# An antibody Fv against a Heyndrickxia DUF2922 protein

The starting design is an antibody Fv that sits across a helix and a neighbouring strand of a DUF2922 domain-containing protein from Heyndrickxia. The structures are computed, and every verdict on binding comes from calculation rather than experiment. Numbering runs sequentially along each chain.

Target: MKTLELQFVSEDGKTVRVAVDSPAEPVDTAKLKNAMAQILGSGVLVSPAGMPLTTMKAARLIEQNITDYTLQ

Starting Fv: VH: QVQLVESGAEVKKPGSSVKVSCKASGGTSSSPFFSWVRQAPGRGLEWMGRFNLTSGSTNYAQNFPGRVTITADKSTSTVYMELRSLTSDDTAVYYCARFNPDYITWVWGQGTMVTVSS VL: AIRMTQSPSTLSASVGDRVTITCRASQTISTFLAWYQQKPGKAPKLLIYDASKLESGVPSRFSGSGSGTEFTLTISSLQPDDFATYYCQQQPTLSYLTFGQGTRLEIK

Structure prediction before any mutation:
């Protein structure tokens, strides 16, 4: 399953990650920039330390593949 | 659609303070991020500070050490910038700006001329 | 802090010329860059946002390009009304605003 990770920076300089599971594909970068700008511009999202977000840093699509090995 | 209206021009003496207001109106989606920027005659744009209307947090430019205070009245959507200990070097047009996430840019007020002369 | 460097500081050109102004950011800002035009006695007017998108009402002779750290503003055929100072501005952070130092465009 794929996860779209939005990366912001909070006022104290820490990276804050917001995950969106099963994002629509292909990822539309114009809509992505707009969504990140709306999140940032709302001023309501804070870091775990309570610091407001101030910067759009990056976004990436993460795909995880897991292969389990039985140790019997 | 977001409009910013600043207070009128002011003439001040050296050593005094000035307080400029910026009233926001219009628009249905509003960012809480405001900034103040000034421009001396014939000079470039100089950022002074940023204010978050929701949290009250501030970040001030280092070239105004201890001289700038940004406050607000949430009920009127008005942001204020006070600059203390004025000198003739503070003669400038003072602009407020508000972030517009729809265009990923800032909306500007009309500017307030502050003249500092003896 | 992100620094913005514009070149040239002053540019002289004739009506009809193609002119290019450049802006360099000290670190990547993706496409989060605006261009402003400012005439004497007026507030800065937004021309270009998101590096290349024209603001409503801006003549099509203005165009912007670039990403990362290097950006350009181009006027394809200079008009007398284009005499102004042009500023670039980074926009990925709301903690502070950083402007280029400006480019004064003089029309011969």
């Amino acid at each position: 399953m794929k996860t779209l990770e939005l990366q912001f920076v909070s006022e104290d300089g820490k990276t804050v990650r917001v995950a969106v599971d099963s994002p629509a594909e292909p990822v539309d970068t114009a809509k992505l920039k707009n969504a990140m700008a709306q999140i940032l511009g709302s001023g309501v999202l804070v870091s775990p330390a309570g610091m407001p977000l101030t910067t759009m840093k990056a976004a990436r699509l993460i795909e995880q593949n897991i292969t389990d090995y039985t140790l019997q | 659609q977001v409009q910013l209206v600043e207070s009128g021009a002011e003439v001040k003496k050296p050593g005094s303070s000035v307080k400029v207001s910026c009233k926001a109106s219009g628009g249905t989606s509003s960012s809480p991020f405001f900034s103040w920027v000034r421009q001396a005659p014939g000079r470039g744009l100089e950022w002074m500070g940023r204010f978050n209307l929701t949290s009250g947090s501030t970040n001030y430019a280092q070239n105004f050490p201890g001289r700038v205070t940004i406050t607000a009245d949430k009920s009127t959507s008005t942001v204020y910038m006070e600059l203390r200990s004025l000198t003739s070097d503070d003669t400038a047009v003072y602009y407020c700006a508000r972030f517009n996430p729809d265009y990923i840019t800032w909306v500007w007020g009309q500017g307030t001329m502050v003249t500092v002369s003896s | 802090a992100i620094r913005m460097t514009q070149s040239p500081s002053t540019l002289s050109a004739s009506v009809g010329d193609r002119v290019t102004i450049t802006c360099r950011a000290s670190q990547t800002i993706s496409t989060f860059l605006a261009w402003y035009q400012q005439k004497p006695g007026k507030a800065p007017k937004l021309l270009i946002y998101d590096a290349s998108k024209l603001e409503s009402g801006v003549p099509s002779r203005f165009s912007g390009s670039g990403s990362g750290t290097e950006f350009t503003l181009t006027i394809s055929s200079l008009q007398p009304d284009d005499f102004a100072t042009y500023y670039c501005q980074q926009q990925p952070t709301l903690s502070y605003l950083t402007f280029g130092q400006g480019t004064r465009l003089e029309i011969k």

Heavy CDR-H1 and CDR-H3 cover the target helix and its end, from Lys33 to Gly43. Heavy Arg50 forms a salt bridge with target Glu11, and light Asp50 forms another with target Lys33. Light CDR-L3 hydrogen-bonds along the target strand from Thr54 to Met56. Each mutant is compared with the reference, the best design so far, beginning with this one.

## The target strand and helix end

Swapping light serine 95 to threonine leaves predicted affinity about level, so the reference stays. Serine hydrogen-bonds to target Thr54, whereas threonine only grazes Thr54 and Thr55. Light Pro92 and Thr93 also lose hydrogen bonds to the strand, and the contacts don't explain why this costs so little.

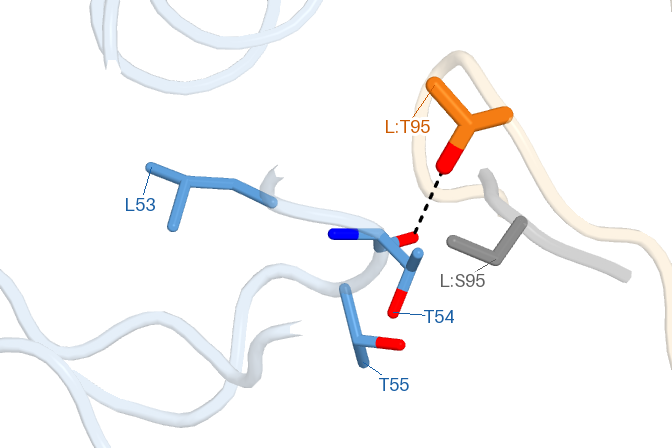
Light serine 95 to threonine near target Leu53, Thr54 and Thr55, with the old binder overlaid on the new pose (old side chain gray, new orange, target blue). Throughout, dashed lines are the polar contacts of just the one model drawn; the description keeps to bonds found in a majority of the models.

With heavy phenylalanine 33 to tryptophan and light proline 92 to leucine, the modelled interaction gets much stronger. Phenylalanine lies against target Gly43, while the larger tryptophan reaches Gly41, Pro52 and Thr54 and hydrogen-bonds to the Leu40 backbone, which a phenyl ring cannot do. Light Leu92 keeps the backbone bond to target Met56 and adds packing against Thr55 and Met56. Either swap could be responsible, and both enter the reference.

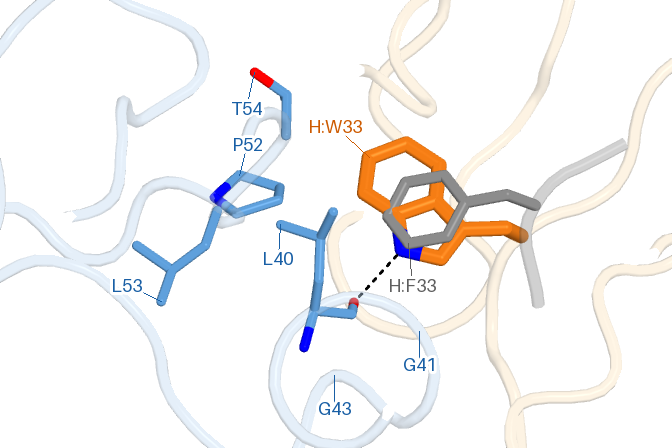
Heavy phenylalanine 33 to tryptophan, with target Leu40, Gly41, Gly43 and Pro52 to Thr54.

Light phenylalanine 32 to leucine is predicted to impair binding. The ring rests against target Lys33 and Met56, but leucine here keeps only Met56. A broad aromatic face probably covers these long, flexible side chains better.

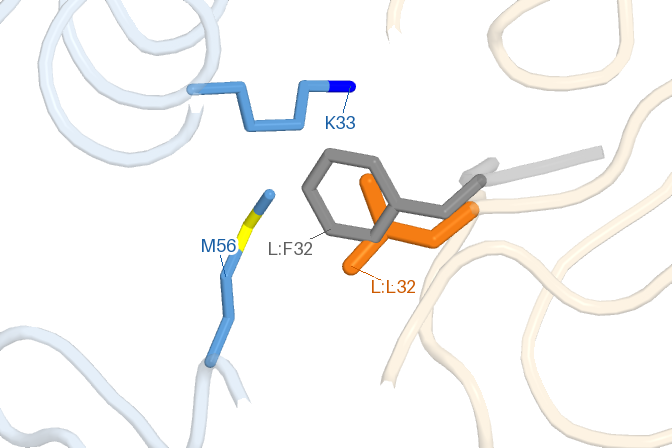
Light phenylalanine 32 to leucine beside target Lys33 and Met56.

Predicted affinity falls with heavy serine 31 to threonine plus heavy proline 32 to leucine. Threonine loses serine's hydrogen bond to the target Gly41 backbone. Leucine bonds to Gly41 through its own backbone and stays against Ser42, but gives up Gly43. The small serine and rigid proline may fit this helix end better as a pair.

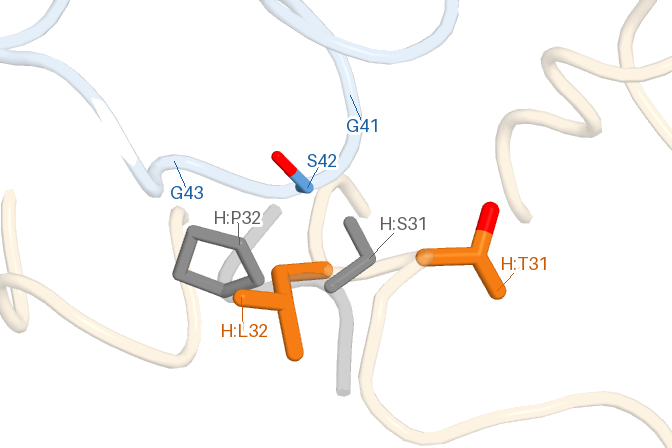
Heavy serine 31 to threonine and proline 32 to leucine at target Gly41, Ser42 and Gly43.

For light phenylalanine 32 to arginine, the predicted effect is strongly negative. The complex can no longer be placed reliably, so there are no new contacts to read. Plausibly, a positive charge is a poor replacement for a ring lying between positive target Lys33 and nonpolar Met56.

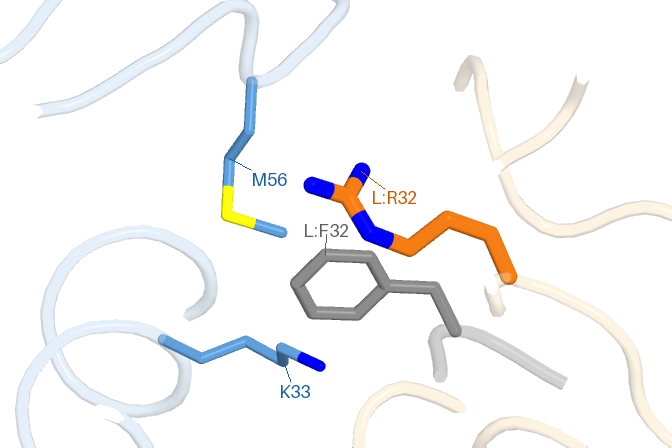
Light phenylalanine 32 to arginine, with target Lys33 and Met56.

## CDR-H2 and the helix face

Combining heavy arginine 50 to glycine with heavy isoleucine 104 to tryptophan makes the modelled interaction far weaker, again without a trustworthy binding geometry. Glycine cannot keep the salt bridge to target Glu11, and tryptophan may be too bulky where isoleucine meets target Ala37. Their effects can't be separated.

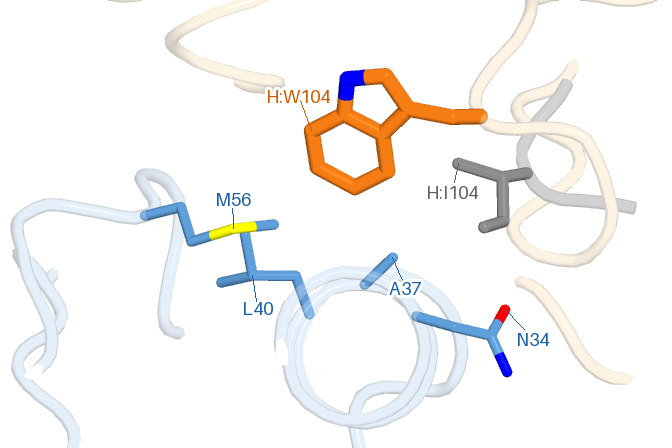
Heavy isoleucine 104 to tryptophan, with target Asn34, Ala37, Leu40 and Met56.

Heavy arginine 50 to proline, on its own, is predicted to impair binding. The Glu11 salt bridge disappears, and proline makes no consistent contact. Heavy Trp33 also loses its hold on target Leu40, Gly41 and Pro52, suggesting that proline disturbs the surrounding structure as well as removing a charge.

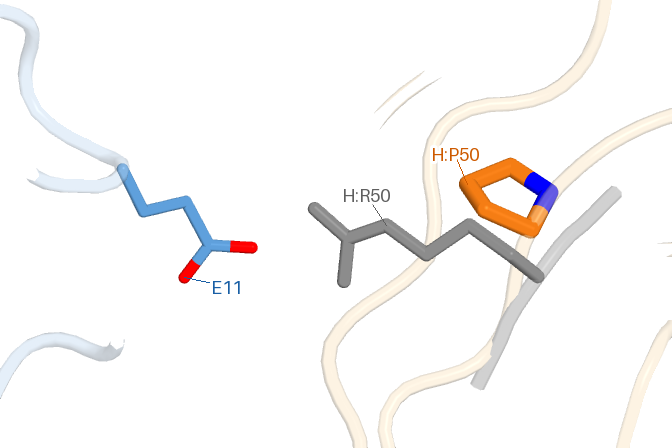
Heavy arginine 50 to proline, with target Glu11.

The modelled interaction gets weaker with heavy serine 57 to leucine and heavy aspartate 102 to asparagine. Leucine trades a hydrogen bond to target Glu11 for packing against Glu11, Met51 and Pro52. Heavy residue 102 only skims target Gln38 in either form. Light Asp50 also loses its salt bridge to Lys33, so the added packing may not repay the polar losses.

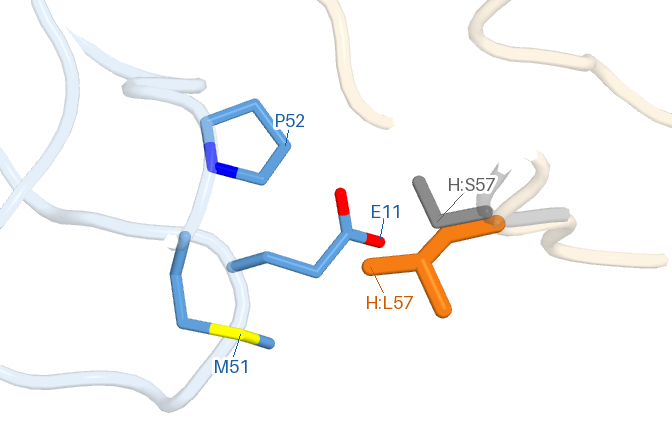
Heavy serine 57 to leucine near target Glu11, Met51 and Pro52.

Heavy threonine 54 to asparagine, together with light glutamine 91 to valine, is predicted to improve binding, and both swaps join the reference. The threonine has no regular partner, while asparagine just reaches target Ser42 and Gly43. Light residue 91 only brushes target Met56 before and after. These faint contacts don't explain the gain.

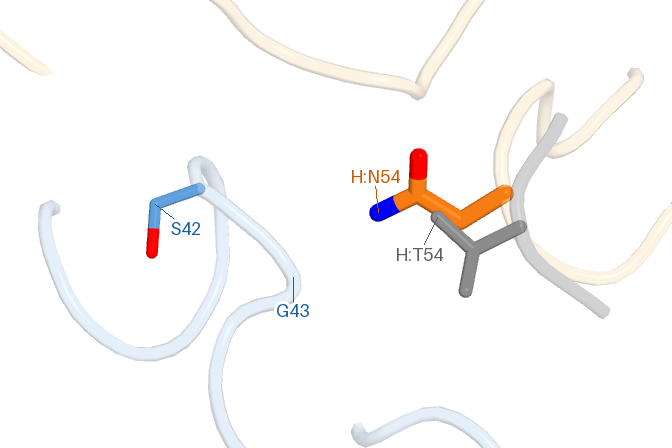
Heavy threonine 54 to asparagine near target Ser42 and Gly43.

Taking heavy tryptophan 33 to phenylalanine and heavy arginine 50 to asparagine has a roughly neutral predicted effect, and the reference stands. Phenylalanine keeps target Gly41 and Thr54 but loses Pro52 and the Leu40 hydrogen bond. The salt bridge goes too, although heavy Asn59 now hydrogen-bonds to Glu11 and may compensate. Neither Trp33 nor Arg50 looks indispensable in this setting.

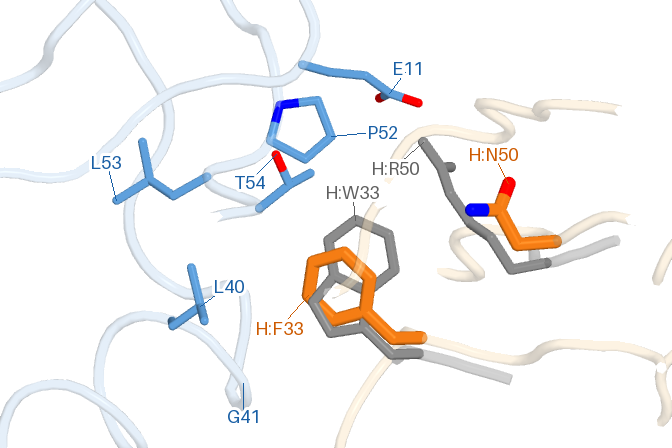
Heavy tryptophan 33 to phenylalanine and arginine 50 to asparagine, with target Glu11, Leu40, Gly41 and Pro52 to Thr54.

Predicted affinity falls for heavy aspartate 102 to leucine with light aspartate 50 to glutamine. In the current reference, heavy Asp102 hydrogen-bonds to target Gln38, which leucine's side chain cannot do. Neutral glutamine loses the Lys33 salt bridge and only grazes target Asn34. Light Ser30 picks up a hydrogen bond to Lys33, apparently too little to make up the difference.

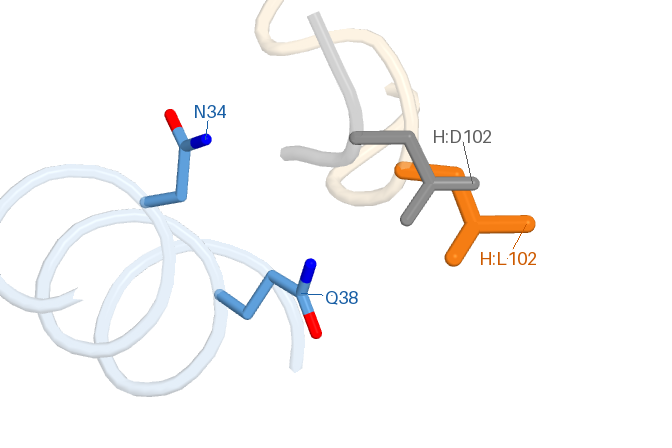
Heavy aspartate 102 to leucine near target Asn34 and Gln38.

## Packing across both chains

Light phenylalanine 32 to tryptophan leaves the modelled interaction essentially unchanged and isn't kept. Both rings contact target Lys33 and Met56. Given the leucine and arginine mutants, aromatic character seems to matter more here than ring size.

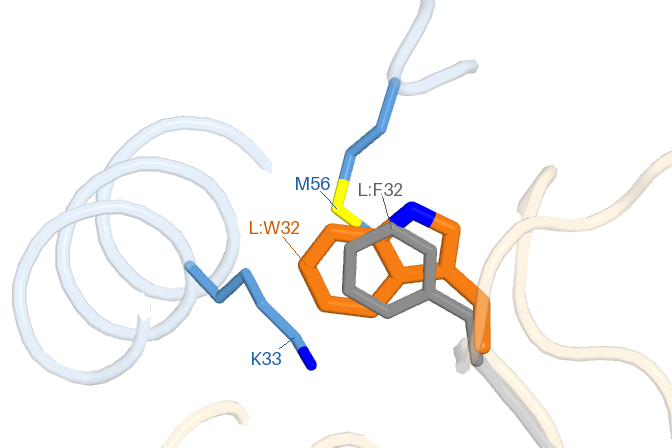
Light phenylalanine 32 to tryptophan beside target Lys33 and Met56.

The predicted effect of light leucine 94 to serine plus light serine 95 to glutamine is negative. Ser94 keeps the backbone pairing with target Thr54 and adds a hydrogen bond there, while Gln95 sits closer against Thr54 than serine does. However, leucine's contact with target Leu40 is gone, and heavy Trp33 loses Gly41. Although heavy Phe99 now reaches Leu40, the lost nonpolar packing may outweigh the gains.

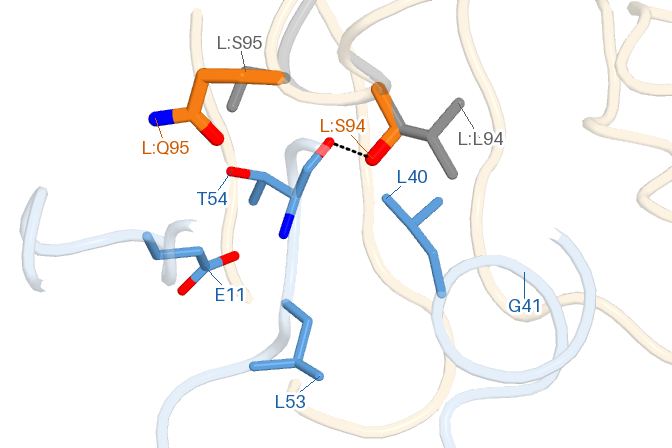
Light leucine 94 to serine and serine 95 to glutamine, with target Glu11, Leu40, Gly41, Leu53 and Thr54.

Pairing heavy proline 101 to tyrosine with light phenylalanine 32 to leucine is predicted to impair binding. Tyrosine keeps proline's contacts with target Gln38 and Gly41 and adds Ser42, but heavy Asp102 loses its bond to Gln38. Light Leu32 reaches both Lys33 and Met56 this time. Since that swap is already unfavorable alone, tyrosine can't be blamed individually.

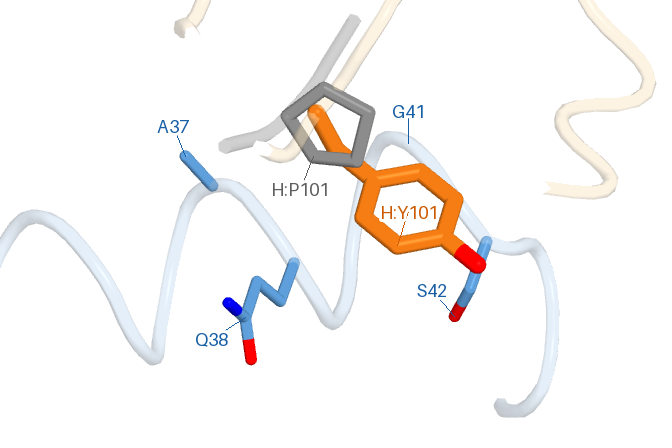
Heavy proline 101 to tyrosine, with target Ala37, Gln38, Gly41 and Ser42.

With heavy asparagine 52 to isoleucine, predicted affinity rises, making this mutant the reference. Asparagine hardly reaches target Pro52, while isoleucine settles against it, a natural match for the nonpolar ring. Heavy Asn54 gains a hydrogen bond to the target Ser42 backbone, and the backbones of heavy Pro101 and Asp102 bond to target Asn34. These gains apparently outweigh the lost contacts of heavy Pro32 with Gly43, Trp33 with Pro52 and Ser57 with Glu11.

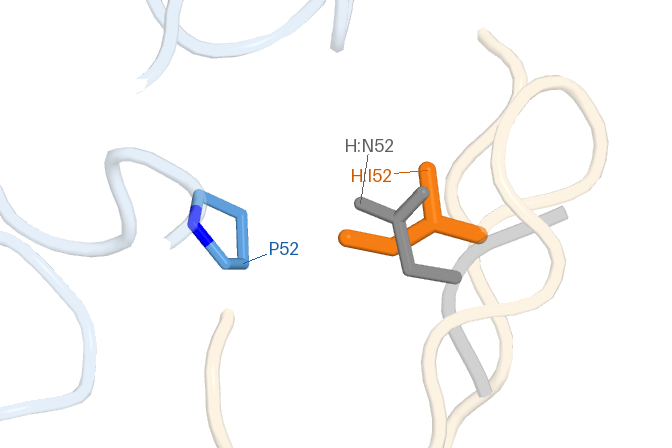
Heavy asparagine 52 to isoleucine beside target Pro52.

## The whole interface

The best design carries heavy Trp33, Ile52 and Asn54 with light Val91 and Leu92. Its interface is modelled with confidence, and its predicted binding is far stronger than the starting design's.

Final Fv: VH: QVQLVESGAEVKKPGSSVKVSCKASGGTSSSPWFSWVRQAPGRGLEWMGRFILNSGSTNYAQNFPGRVTITADKSTSTVYMELRSLTSDDTAVYYCARFNPDYITWVWGQGTMVTVSS VL: AIRMTQSPSTLSASVGDRVTITCRASQTISTFLAWYQQKPGKAPKLLIYDASKLESGVPSRFSGSGSGTEFTLTISSLQPDDFATYYCQQVLTLSYLTFGQGTRLEIK

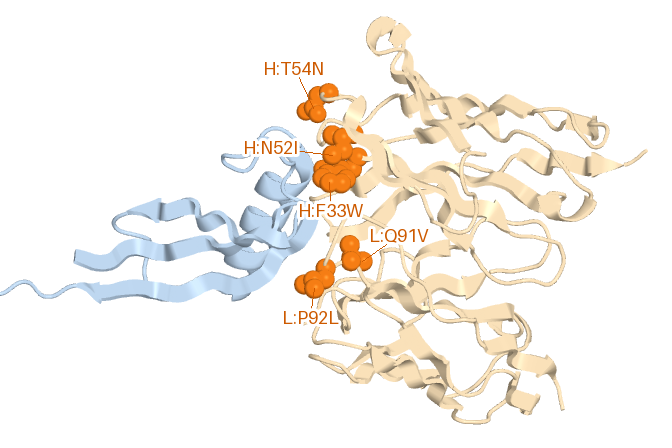
The final complex, with the target pale blue, the binder pale orange and side chains that differ from the start as orange spheres.

The predictions favor nonpolar cover around the target's helix end and strand: an aromatic at heavy 33 against Gly41 and Thr54, isoleucine at heavy 52 against Pro52, and leucines at light 92 and 94 against Thr55 and Leu40. Light 32 does best with an aromatic ring against Lys33 and Met56. Of the retained swaps, only heavy Ile52 shows its benefit in isolation.

Around that packing, the favored designs keep CDR-L3's backbone pairing with the strand and give polar target residues a partner: light Asp50 for Lys33, heavy Asp102 for Gln38, and arginine or a neutral hydrogen-bond donor for Glu11. They avoid arginine or leucine at light 32 and proline at heavy 50. Larger side chains at heavy 31, 32, 57, 101 and 104 are also suspect, though each appears only alongside another swap.